Variants of a nanobody against fluoroacetyl-CoA thioesterase

The target was fluoroacetyl-CoA thioesterase from Clostridiaceae.

Target sequence: MDFSKLFKIGSTYVSEYIVKLEDTANFIGNKGVVMLSTPAMIKYMEYTTLHIVDNVIPENYRPVGTKIDVEHIKPIPVNMKVIIKVTLISIEGKKLRYNVEAFNEKNCKVGFGIYEQQIVNLEQFLNK

Starting nanobody, numbered sequentially rather than by an antibody scheme: EVQLLESGGGEVQPGGSLRLSCAASGFAVEDNVMSWYRQAPGKQREWVSTIFPLGVTEYAESVKGRFTISRDNAKNTLYLQMSSLRAEDTAVYYCARRVFRFSGFINERPLVWGQGTLVTVKP

Predicted structure:
Amino acid sequence: MDFSKLFKIGSTYVSEYIVKLEDTANFIGNKGVVMLSTPAMIKYMEYTTLHIVDNVIPENYRPVGTKIDVEHIKPIPVNMKVIIKVTLISIEGKKLRYNVEAFNEKNCKVGFGIYEQQIVNLEQFLNK
Amino acid sequence: EVQLLESGGGEVQPGGSLRLSCAASGFAVEDNVMSWYRQAPGKQREWVSTIFPLGVTEYAESVKGRFTISRDNAKNTLYLQMSSLRAEDTAVYYCARRVFRFSGFINERPLVWGQGTLVTVKP
């Protein structure tokens, strides 16, 4: 299937999340650091790409993350908002690349980078 | 409130044509993955056709070349143009919207269904 016909390059989605205790570095072993962890920021970036990719692919297919290359440059305290913006910047066959950005409540950038995923047939993928 | 209302079903002779309509409210048809399904008596509901937001269409092999899925964005309506109808096309036809639902860490793709419209192809 030619997946490039399902997507518009430049498609963008914005999500908002409240930083929960389980989203903090303290939760993953960095004791006392009750700030958004890098893994949780990445998790929310990946979740946000689903609003682009999952809404347009055929039922038997799933996006699977393959590469993440991000910088986490400012903290967000627990109970504060993180704003995630993702933009589809390319598709080559079944490989999608996104620009991903994170902002705090003051719209200051706290993280940014590139996320890559592949569209896989779920049944074939699970039989590997 | 999201609603899907099918119409256009009826009785038709073999080789005939019908156009089914699905009027949608509460969302834009052109922004969603929209499908037709059908259910013959005593059988499971089966996929017929899908139209994607950018206009790509897919068809089940059994209807390929005979059925055409389309939409009218001004009327917010999904269509299924059926031609060269056969007895095995007799079924209740359902309009369906694929919903993306994200709740915490759970990603789901439930279908929201219309009430259905009966198509009967005479033997």

All structures and binding changes here were computed predictions, and none was measured.

The P53W variant, set against the starting template, was predicted to be a weaker binder. Pro53 in the binder's CDR2 had rested against target Val56, and with tryptophan there the nanobody could no longer be placed reliably. The indole may have been too bulky for the spot, or the loop may have needed proline's restraint on its backbone.

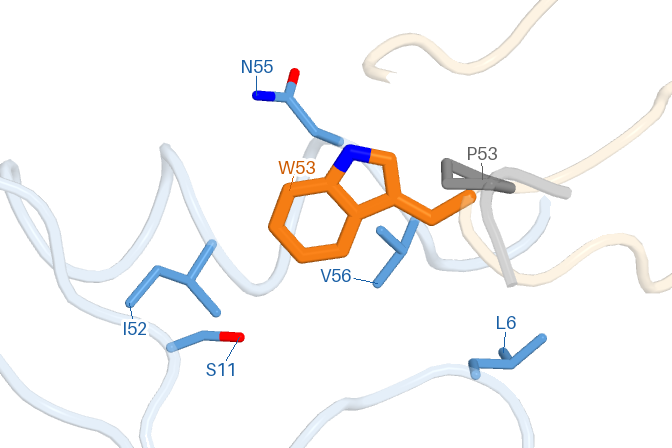
The P53W swap, with the old side chain in gray, the new one in orange, and target residues including Leu6, Asn55 and Val56 in blue. Dashes in these pictures mark polar contacts in a single prediction; the text counts only contacts that most of the models share.

With F52Y/L54P/E58R, binding to the target would probably have been compromised. In the template's CDR2, Phe52 lay against target Leu6, Val56 and Pro58, Leu54 against target Leu6 and Phe7, and Glu58 against target Met1. The variant gave no dependable bound arrangement. Proline could have bent the loop away from this mostly hydrophobic patch, and arginine reversed a charge, but the loss could not be assigned to any one swap.

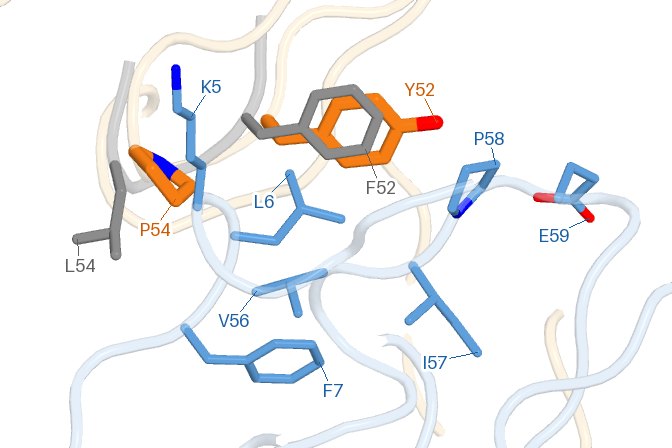
The F52Y and L54P swaps near target Leu6, Phe7, Val56 and Pro58.

For R109D, the computed verdict was that binding worsened. Arg109 in the binder's CDR3 had formed a salt bridge with target Asp54, hydrogen bonded to the backbone of target Glu59 and Tyr61, and leaned on target Ile57 and the like-charged Arg62. The aspartate variant had no trustworthy pose. A short acid would presumably have fallen short of those backbone groups and repelled Asp54, outweighing any attraction to Arg62.

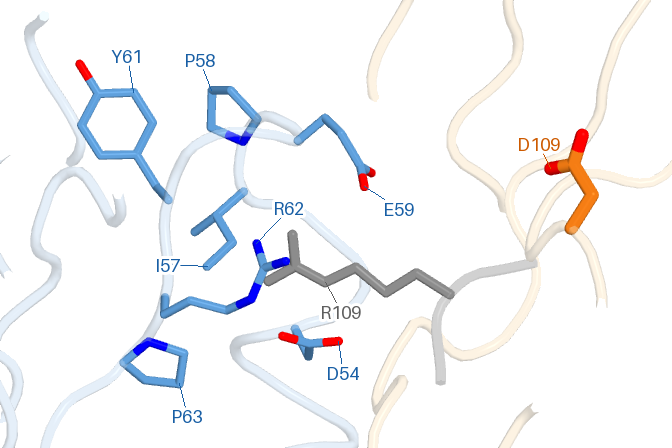
The R109D swap, laid onto the template's pose, with target Asp54, Glu59, Tyr61 and Arg62.

The R109Q variant was modelled as a weaker binder than the template. Its position on the target was also uncertain. Glutamine can donate hydrogen bonds and would not repel target Asp54, but it cannot replace the salt bridge. This suggested that polarity alone was not enough at binder position 109, and that charge, reach or both mattered.

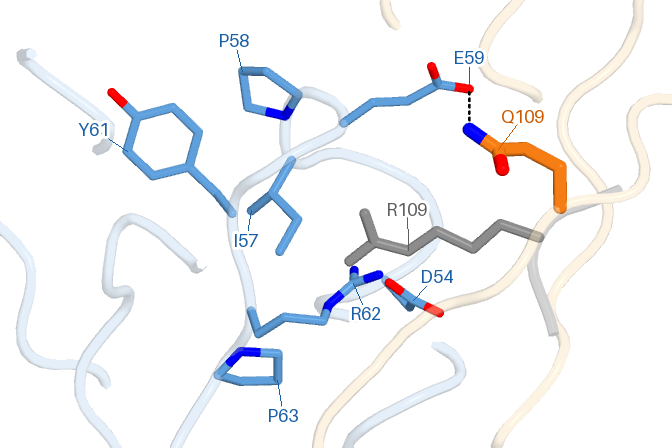
The R109Q swap among target Asp54, Ile57, Glu59 and Arg62.

Had E58R/F100L/R109F been made, binding would have been expected to suffer. Binder Glu58 had touched target Met1, while Phe100 in CDR3 had lain along the target helix at Leu50, His51 and Asp54 and reached the adjoining Asn55. No convincing complex emerged. Leucine offered less flat surface than that ring, and phenylalanine at binder position 109 gave up the salt bridge to Asp54, though the share of each swap remained unknown.

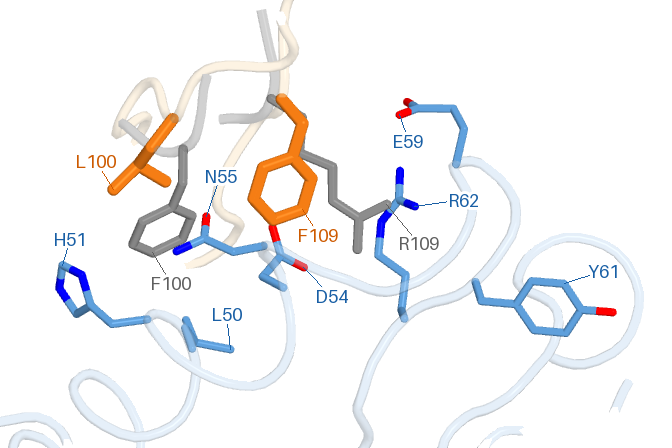
The R109F and F100L swaps, laid onto the template's pose, with target Leu50, His51, Asp54 and Glu59.

The prediction for G104L was poorer binding. Gly104 in the binder's CDR3 had only grazed target Tyr47, so its contacts did not explain why the leucine variant lacked a well-defined pose. Glycine allows backbone angles that other residues resist, and the loop may have relied on that freedom.

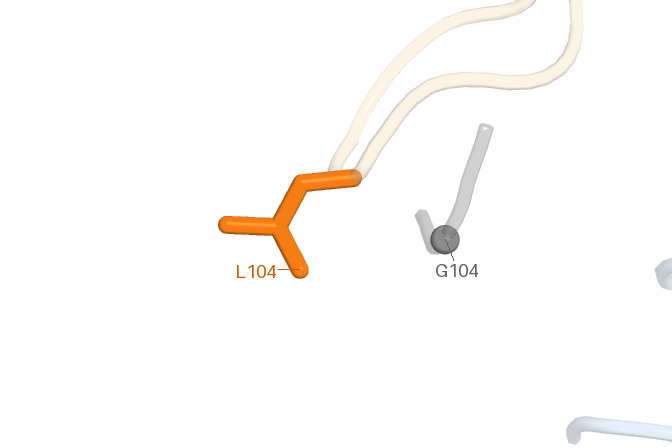
The G104L swap, laid onto the template's pose, with no target residue close enough to be drawn.

Against the template, the F52T variant came out as a weaker binder in the prediction. The ring of binder Phe52 had spanned target Leu6, Val56 and Pro58, and without it the nanobody found no clear seat. Threonine, short and branched, probably could not cover the same nonpolar surface.

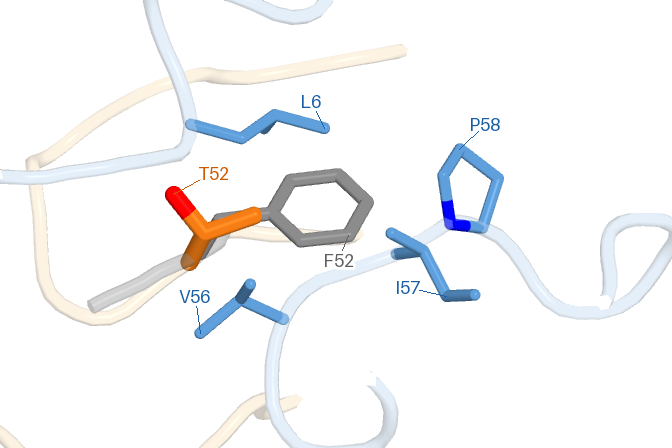
The F52T swap, laid onto the template's pose, with target Leu6, Val56, Ile57 and Pro58.

With N107S, binding was expected to improve. Asn107 in the binder's CDR3 had pressed against target Leu50 and hydrogen bonded to target Asp54, whereas serine only brushed them. Elsewhere, binder Val33 came into contact with target Val56. The thinner local contacts did not account for the gain, although a smaller side chain might have let the surrounding loops settle more comfortably. This variant became the template, and Ser107 was carried forward.

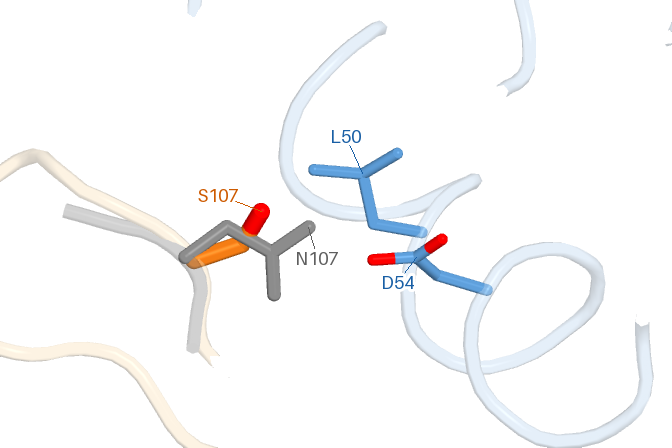
The N107S swap beside target Leu50 and Asp54.

For L54F, the modelled verdict was worse binding than the new template's. Binder Leu54 had sat against target Leu6 and Phe7, and phenylalanine kept those neighbours while extending to target Lys8. The contacts offered no obvious reason for the decline. Perhaps the rigid ring fitted less easily than leucine; touching more of the target need not mean fitting it better.

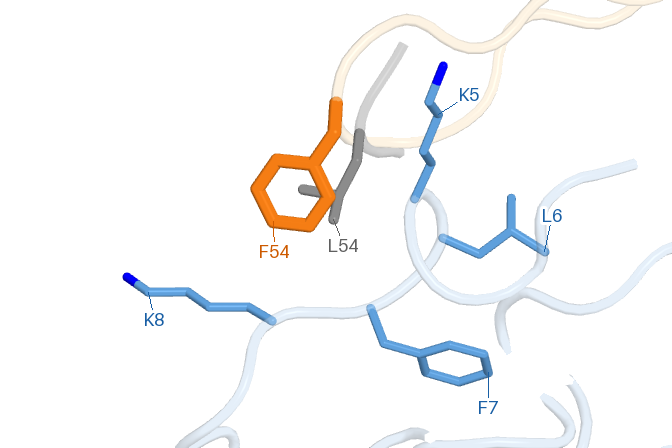
The L54F swap alongside target Lys5, Leu6, Phe7 and Lys8.

The L54W/R98Y/F105M variant was predicted to be a far weaker binder than the template. In CDR3, binder Arg98 had made a salt bridge with target Glu59 and hydrogen bonds to the backbone of target Asp54 and Ile57. Binder Phe105 had met target Tyr47, and binder Leu54 had covered target Leu6 and Phe7. The variant could not be positioned with any certainty. Losing the arginine's polar network was a plausible cause, but the accompanying swaps could have contributed too.

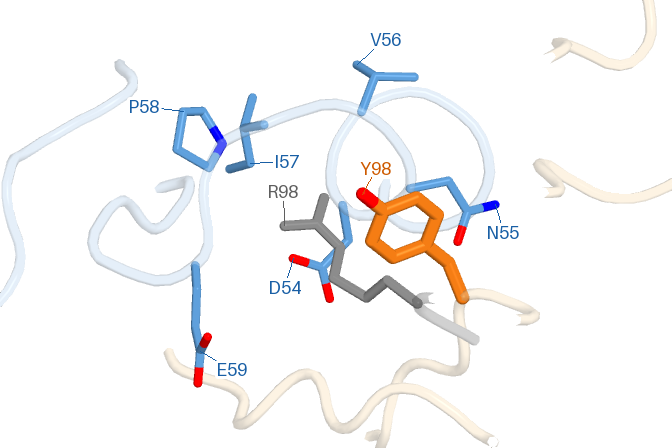
The R98Y swap near target Asp54, Ile57 and Glu59.

Had R109K been made, predicted binding would have been left about the same. Lysine kept the salt bridge to target Asp54 and remained near target Arg62. It lost arginine's hydrogen bonds to the backbone of target Glu59 and Tyr61 but added a salt bridge to Glu59, while binder Arg98 gained a hydrogen bond to the backbone of target Asn55. A long, positively charged side chain therefore seemed to be the main requirement. The template kept Arg109.

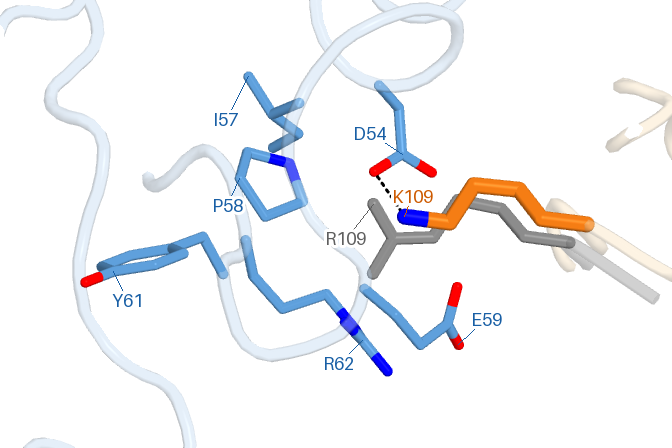
The R109K swap among target Asp54, Glu59, Tyr61 and Arg62.

The computed result for R109Y was much worse binding. Where arginine had tied the binder to target Asp54 and the backbone of target Glu59 and Tyr61, tyrosine yielded no credible complex. It has length and a hydrogen-bonding hydroxyl but no positive charge, which again pointed to charge as the need here, with the stiff ring a possible further burden.

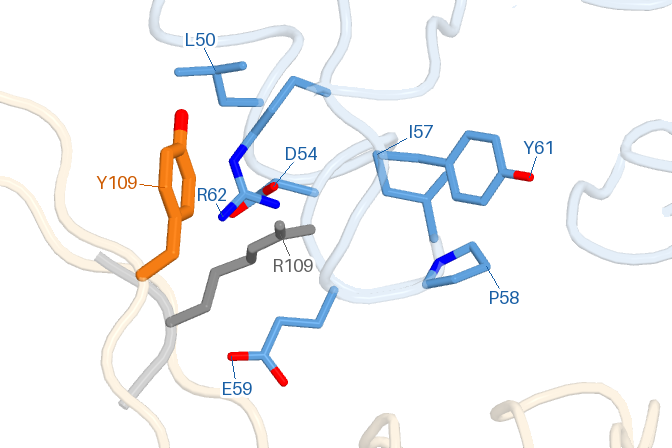
The R109Y swap with target Leu50, Asp54, Glu59 and Arg62.

The R98H variant, compared with the template, was modelled as a far weaker binder. Its placement on the target was unresolved. Histidine is shorter than arginine and mostly neutral, so it probably could neither pair as well with target Glu59 nor reach the backbone of target Asp54 and Ile57. Made alone, this swap showed how heavily the prediction depended on binder Arg98.

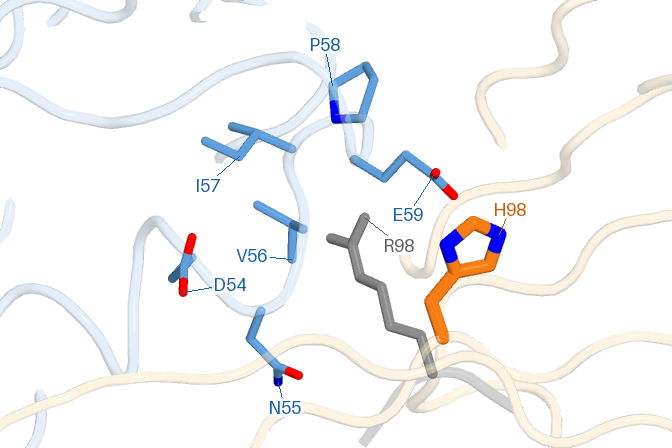
The R98H swap beside target Asp54, Asn55, Ile57 and Glu59.

With F52Y, binding was expected to strengthen. Tyrosine preserved the ring's contacts with target Leu6, Val56 and Pro58 and also reached target Met1. Binder Arg98 and Arg109 gained hydrogen bonds to the backbone of target Asn55 and Asp54, respectively, while binder Val33 lost its contact with target Val56. Taken with the threonine result, this suggested that the site suited an aromatic ring and had room for a hydroxyl. It also cast suspicion on the other swaps in F52Y/L54P/E58R, although that variant had lacked Ser107. Tyr52 joined Ser107 in the template.

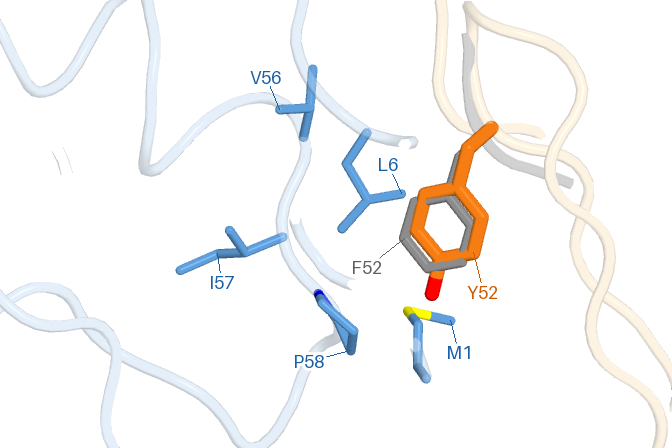
The F52Y swap near target Met1, Leu6, Val56 and Pro58.

For F100W/F105G/P110L, the predicted verdict was greatly improved binding. Binder Trp100 covered target Leu50, His51, Asp54 and Asn55 as phenylalanine had, and added a hydrogen bond to Asp54, which an indole NH can donate and a phenyl ring cannot. Glycine at binder position 105 gave up nearly all contact with target Tyr47, and binder Phe102 lost a contact with target His51. Neither proline nor leucine at binder position 110 engaged the target consistently. The tryptophan's bond was the most visible gain, but adding a glycine and removing a proline could also have reshaped CDR3, so the credit belonged to the set. All three swaps were carried forward.

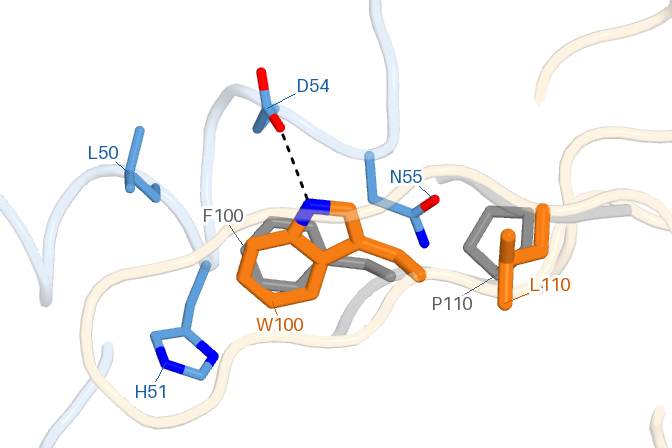
The F100W and P110L swaps, with target Leu50, His51, Asp54 and Asn55.

The best design overall was F52Y/F100W/F105G/N107S/P110L, which was predicted to bind far better than the starting nanobody and had a confidently modelled interface.

Final sequence: EVQLLESGGGEVQPGGSLRLSCAASGFAVEDNVMSWYRQAPGKQREWVSTIYPLGVTEYAESVKGRFTISRDNAKNTLYLQMSSLRAEDTAVYYCARRVWRFSGGISERLLVWGQGTLVTVKP

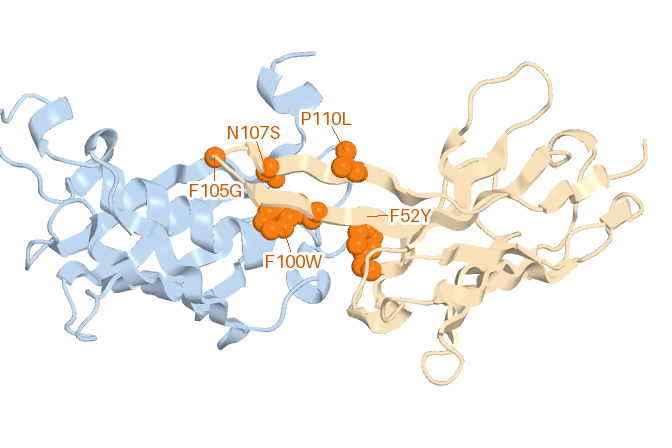
The whole final complex, with the target in pale blue, the binder in pale orange, and the side chains that differ from the start as orange spheres.

Against this target, the predictions favored a binder whose CDR3 brought long, positively charged side chains to target Asp54 and Glu59 and the backbone around them. That meant arginine at position 98, and arginine or lysine at 109. Along the target helix, the preferred CDR3 had Trp100 covering Leu50 and His51 and bonding to Asp54, Phe102 against Tyr47 and Leu50, and a small Ser107, which also hydrogen bonded to Asp54 in the final complex. Trp100, Gly105 and Leu110 were supported only as a group.

In CDR2, the predictions favored an aromatic ring at position 52, preferably tyrosine, over target Met1, Leu6, Val56 and Pro58, and leucine at 54 against target Leu6, Phe7 and Lys8. Binder Val56 and Glu58 completed the contact with the target's N-terminal stretch. The modelled results argued against neutral or acidic residues at binder position 109, histidine at 98, threonine at 52, and bulkier replacements for Pro53, Leu54 or Gly104.